Researcher: The target is a bacterial type II toxin of the RelE/ParE family: MPSKKVGLHEAAFAEAQAAYDWYATRNPAAAAAFIDELDHAIEQIGMFPDTGPSHLSGTRRYVMRRFPFTVIYRERERTIEIVAVAHARRRPGYWKERLKH

The starting design is an 86-residue minibinder: NEEKEAAIEELRKLAEEAERSRRVTVSAWIRLYFAIMRLPSKHKEEARRVFIEAFNEFFESDLSEEESVKIFERAIREIIEIIEKD

Backbone model:
Amino acid sequence: MPSKKVGLHEAAFAEAQAAYDWYATRNPAAAAAFIDELDHAIEQIGMFPDTGPSHLSGTRRYVMRRFPFTVIYRERERTIEIVAVAHARRRPGYWKERLKH
Amino acid sequence: NEEKEAAIEELRKLAEEAERSRRVTVSAWIRLYFAIMRLPSKHKEEARRVFIEAFNEFFESDLSEEESVKIFERAIREIIEIIEKD
């Protein structure tokens, strides 16, 4: 099966950056591992979008193994949009308004 | 200055990797965003606008790999121009 093109909402880019920066100032090896696992998550989501557990508001999730983040995404007709790179301590569903076109 | 040159070199390396690989991954876009957010505040907003426009073109269009690389490289050239005009 060909993979779908994966994109990120601008707020999700910002969340990835904030997480990366937090690790980079504390443990550069953890920052490198974070971006590697995020890259892996994006690849898996693009190839196997239906395998992520259902989540709020018609989204699905990919839970990162080594980091307290969940990648929240939705499948569109031809693409996949990552709407959040959500820290485990954030209020569930705080990203819901990002689902508006 | 030394920070300006380092920023430009980082951006050039991203473009070189995309050209060498003949494709642009989502990871490449994420790394470009990281580089932009490290820019001085006077350049950051204008660079962010270039990034968002280019990324939306990439994501919302049915493009070849070659066209995607061209969009990514163009965005980087425009951002470098922003930095150099200072």
């Amino acid at each position: 099966m060909p993979s779908k093109k994966v994109g990120l909402h601008e707020a999700a880019f910002a969340e990835a950056q904030a997480a990366y920066d937090w690790y980079a100032t504390r443990n550069p090896a953890a920052a490198a591992a974070f971006i590697d696992e995020l890259d892996h998550a994006i690849e898996q989501i693009g190839m196997f979008p239906d395998t992520g557990p259902s989540h709020l508001s018609g989204t699905r999730r990919y839970v990162m193994r080594r980091f307290p983040f969940t990648v929240i995404y939705r499948e569109r007709e031809r693409t996949i949009e990552i709407v959040a790179v959500a820290h485990a301590r954030r209020r569930p569903g705080y990203w819901k308004e990002r689902l508006k076109h | 200055n030394e920070e300006k040159e380092a920023a430009i070199e980082e951006l050039r390396k991203l473009a070189e990797e995309a050209e060498r690989s003949r494709r642009v991954t989502v990871s490449a876009w994420i790394r470009l965003y990281f580089a932009i957010m490290r820019l001085p505040s006077k350049h950051k907003e204008e660079a962010r606008r270039v990034f968002i426009e280019a990324f939306n073109e990439f994501f919302e269009s049915d493009l070849s790999e070659e066209e995607s690389v061209k969009i990514f490289e163009r965005a980087i050239r425009e951002i470098i121009e922003i930095i150099e005009k200072d």

How does it sit?

Modeller: The binder's second helix lies against target helices, including F13, Q17, Y20, D39 and I42. Its third helix runs past target E10 and F13 to the K5–G7 stretch. All structures and outcomes here are predictions, with no measurements behind them.

Researcher: Each trial mutates the binder's parent sequence, the best so far. What's the predicted effect of R38→Q on binding?

Modeller: Strongly negative. Neither residue makes steady contact with the target from this second-helix position, so contacts don't explain the loss.

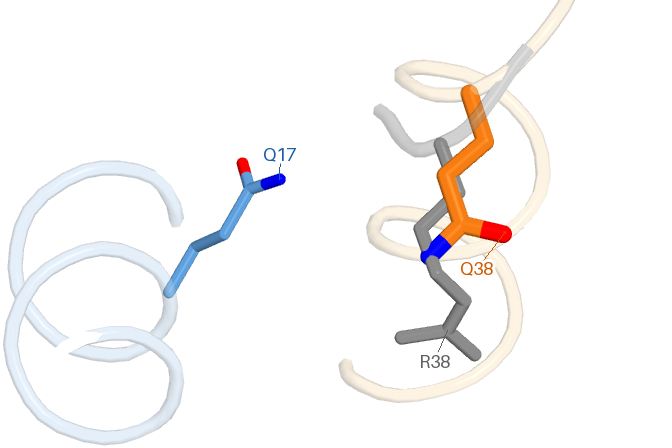
R38→Q near target Q17, with the old side chain gray, the new one orange and target residues blue. The close-ups each come from a single predicted structure, whose polar contacts are dashed; the text goes by what most predictions agree on, which may be fewer bonds.

Researcher: Is the I30→M variant a weaker or stronger partner?

Modeller: Weaker, the prediction says. Methionine keeps target F13 and reaches I35, L38 and I42, but leaves L8. A flexible chain may fit this hydrophobic patch less well than a compact, branched one.

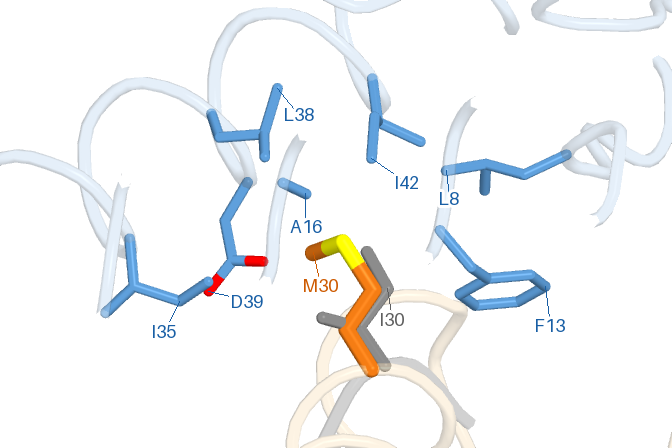
I30→M with target L8, F13, I35, L38 and I42.

Researcher: Would you label S27→T a gain, a loss or neutral?

Modeller: A predicted gain, and it enters the parent sequence. Both residues hydrogen-bond to target D39 from the second helix. Threonine's extra methyl may add packing or steady the hydroxyl.

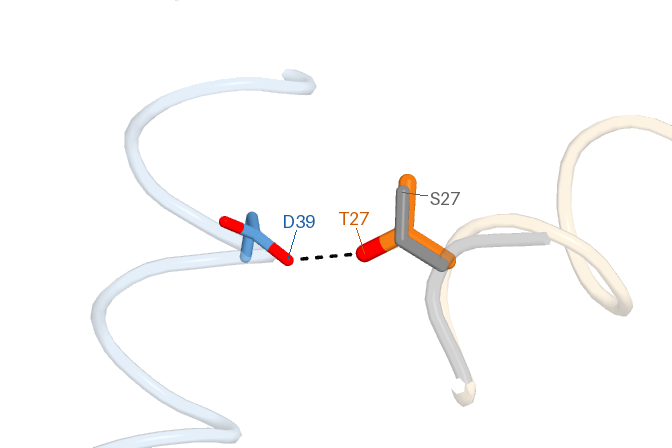
S27→T with target D39.

Researcher: Should F59→H be considered a downgrade?

Modeller: Yes, a large one in the model. Late in the third helix, phenylalanine covers target K5, V6, G7, T79, I80 and E81. Histidine retains only G7, and binder S61 loses its backbone hydrogen bond to K5. The smaller, polar ring seems a poor fit for this strand surface.

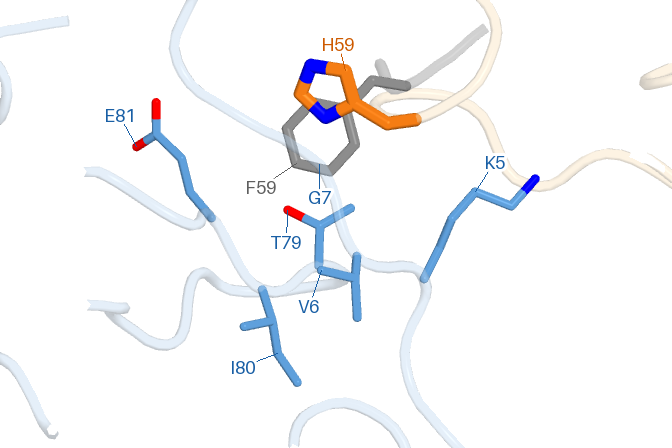
F59→H with target K5–G7 and T79–E81.

Researcher: What effect does I52→F have?

Modeller: Positive, as computed, so it stays. Isoleucine in the third helix rests against target E10. Phenylalanine also reaches F13, plausibly enlarging the aromatic cluster there.

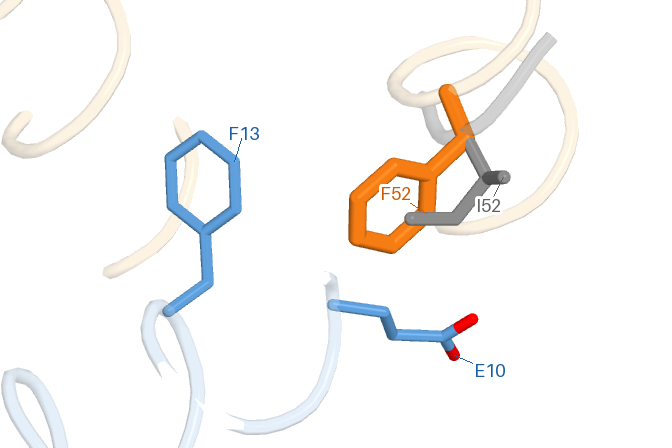
I52→F with target E10 and F13.

Researcher: Does V26→A make a weaker or stronger partner?

Modeller: Stronger, by prediction, and it is carried forward. Alanine still meets target V6 and I42. Meanwhile binder W29 gains contact with target F13, binder I30 with target L38, and binder E60 forms a salt bridge to target R76. Less bulk may let the second helix settle better.

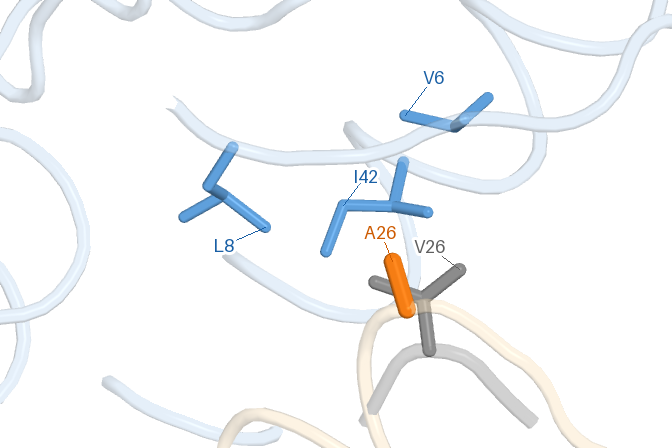
V26→A with target V6, L8 and I42.

Researcher: Gain, loss or neutral for I30→V?

Modeller: Neutral in the model, so isoleucine stays. Valine keeps target L8 and F13 but lets go of L38. Given the methionine result, branching and contact with L8 may matter more than reach.

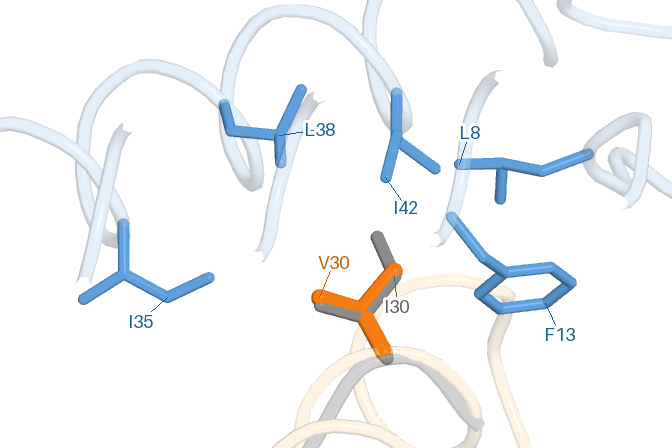
I30→V with target L8, F13 and L38.

Researcher: Is F34→Y a step down from the parent sequence?

Modeller: Yes, a steep predicted drop. Tyrosine keeps target Q17 and Y20 but loses A16 and I35, and the binder's I30 and E60 lose target L38 and R76. The added hydroxyl may be hard to accommodate, shifting the second helix.

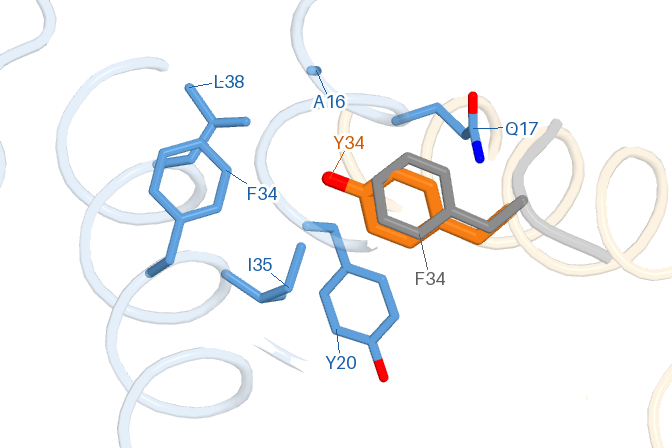
F34→Y with target A16, Q17, Y20, I35 and L38.

Researcher: What does F58→Y do to binding?

Modeller: Little, by prediction, so it isn't kept. Either ring lies against target K5, with the same backbone hydrogen bond. This third-helix position apparently has room for a hydroxyl.

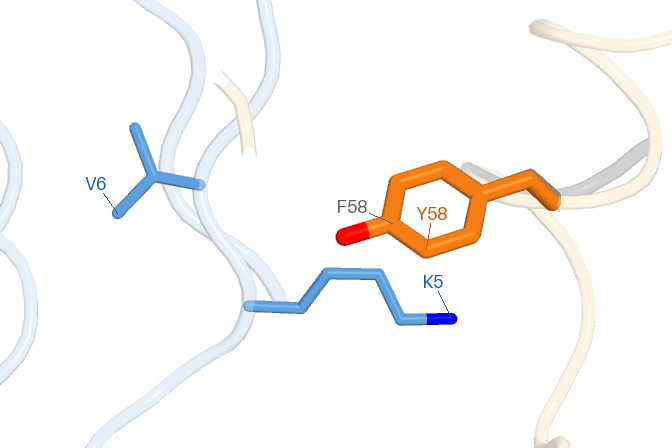
F58→Y with target K5 and V6.

Researcher: Is the F52→N variant weaker or stronger?

Modeller: Weaker, as modelled. Asparagine only grazes target E10 and misses F13, while binder I30 loses target L38. A short polar group probably cannot replace the ring's packing.

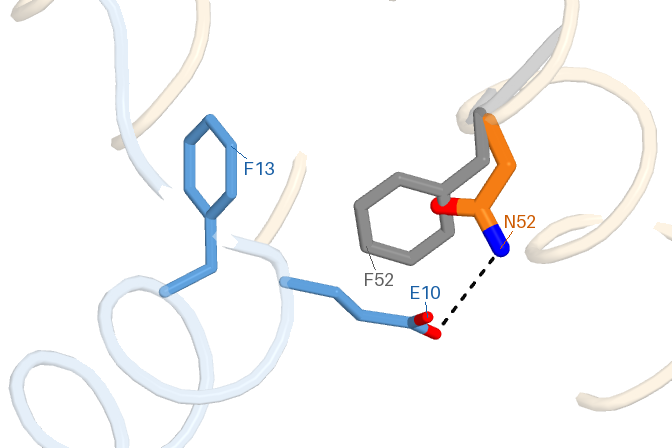
F52→N with target E10 and F13.

Researcher: How would you label R48→P + F51→A?

Modeller: A large predicted loss. In the parent sequence, R48 forms a salt bridge with target E10 and F51 touches target F13. The variant has no reliable placement on the target. Proline may disrupt the third helix and alanine may leave a hole, but their effects can't be separated.

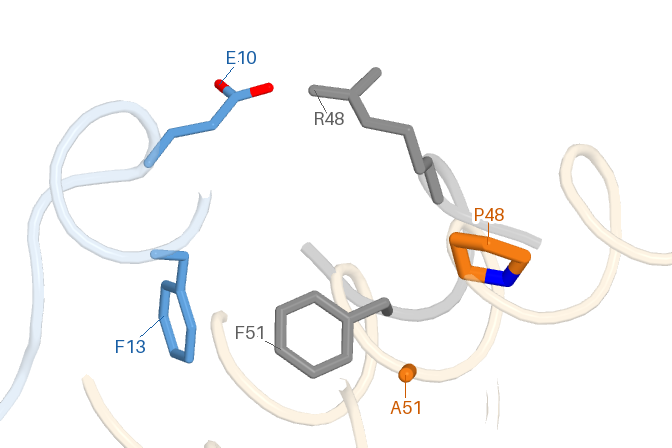
R48→P + F51→A with target E10 and F13.

Researcher: Is F55→V + D62→P a downgrade?

Modeller: Yes, a severe one as computed. F55 lies against target G7 and F13, whereas valine has no lasting contact. Loop position 62 only brushes target R78 either way. Binder I30, F59 and E60 also lose target L38, I80 and R76, respectively. I suspect the missing ring, though the proline could contribute.

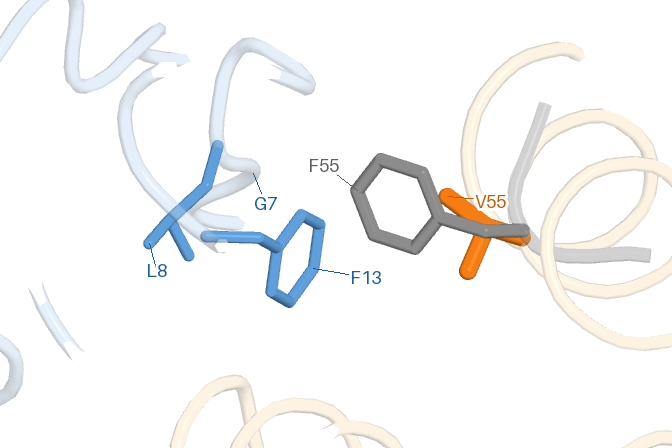
F55→V with target G7, L8 and F13.

Researcher: What's the effect of S61→K?

Modeller: Predicted to be neutral, so serine remains. This loop residue keeps its backbone hydrogen bond to target K5, which may be why the side chain matters little.

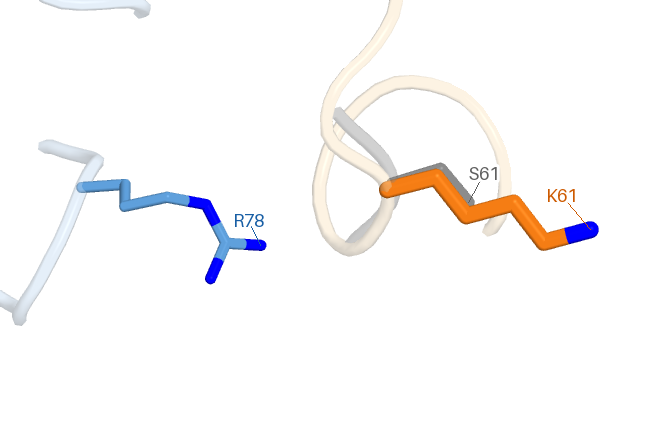
S61→K near target R78.

Researcher: Is R48→K a weaker or stronger partner?

Modeller: Neither, the prediction suggests, and arginine stays. Lysine scarcely touches target E10, so the salt bridge seems dispensable, at least with the positive charge retained.

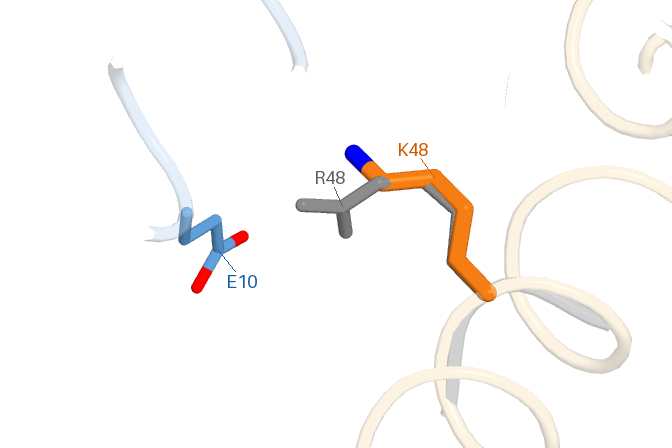
R48→K with target E10.

Researcher: Gain, loss or neutral for A26→W?

Modeller: A heavy predicted loss. Tryptophan keeps target V6 and I42, adding L8 and a backbone hydrogen bond to D39. But although binder T27 and R48 make new contacts, binder T27, W29 and I30 stop packing against target D39, F13 and L8, respectively. The bulky ring probably displaces its neighbours.

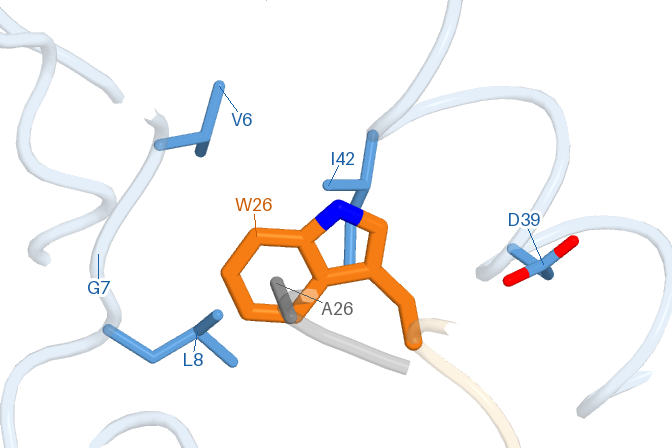
A26→W with target V6, L8, D39 and I42.

Researcher: Should F34→I + F58→W count as a downgrade?

Modeller: No, a predicted upgrade, and both are kept. Isoleucine holds target Q17 and Y20 but gives up A16 and I35. Tyrosine lost those too, so that loss alone doesn't explain its result. W58 retains the packing and backbone hydrogen bond with target K5. Binder R38 gains a salt bridge to target D21, while binder A26 leaves target V6. Neither mutation can be credited alone.

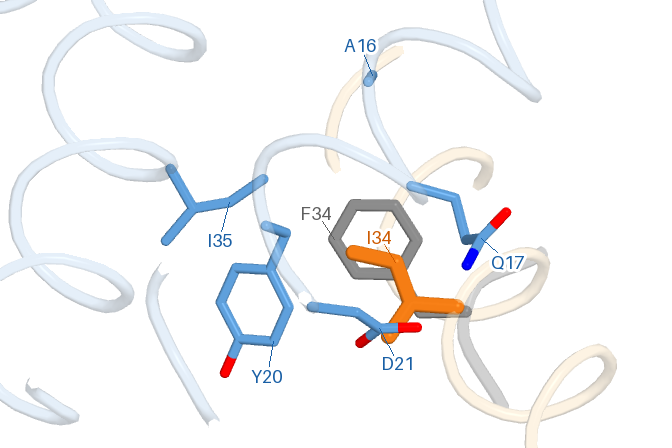
F34→I with target A16, Q17, Y20, D21 and I35.

Researcher: Which design is best overall?

Modeller: The one carrying V26→A + S27→T + F34→I + I52→F + F58→W. It is predicted to bind far better than the start, with a confidently modelled interface.

Its sequence is: NEEKEAAIEELRKLAEEAERSRRVTATAWIRLYIAIMRLPSKHKEEARRVFFEAFNEWFESDLSEEESVKIFERAIREIIEIIEKD

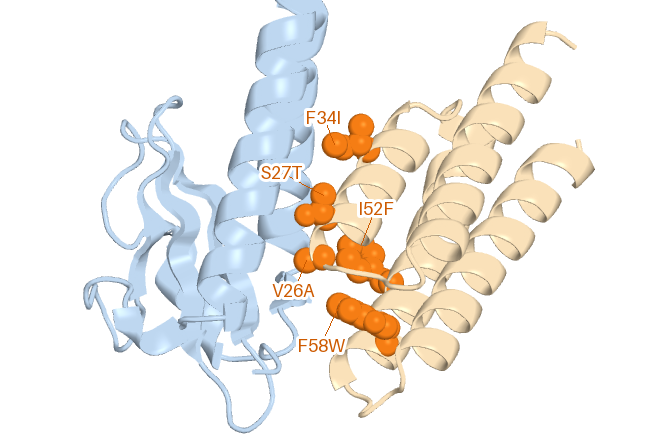
The final complex, with the target pale blue, the binder pale orange and side chains that differ from the start as orange spheres.

Researcher: What does this target want from a binder?

Modeller: The predictions favor a hydrophobic cluster around target F13, with a branched residue at binder position 30 and phenylalanine at 52. Aromatic residues at binder 29, 33, 51 and 55 complete it, though none is changed alone. Binder F59 covers the target's strands, beside an aromatic residue at 58 and backbone hydrogen bonds to target K5.

They also favor a small residue at binder 26, threonine at 27 facing target D39, a nonpolar residue at 34 against target Q17 and Y20, and arginine at 38 near target D21. Binder positions 48 and 61 tolerate lysine. The models argue against bulk at 26, methionine at 30, tyrosine at 34, glutamine at 38, polar replacements at 52 or 59, and pairing a new proline with the loss of a third-helix ring.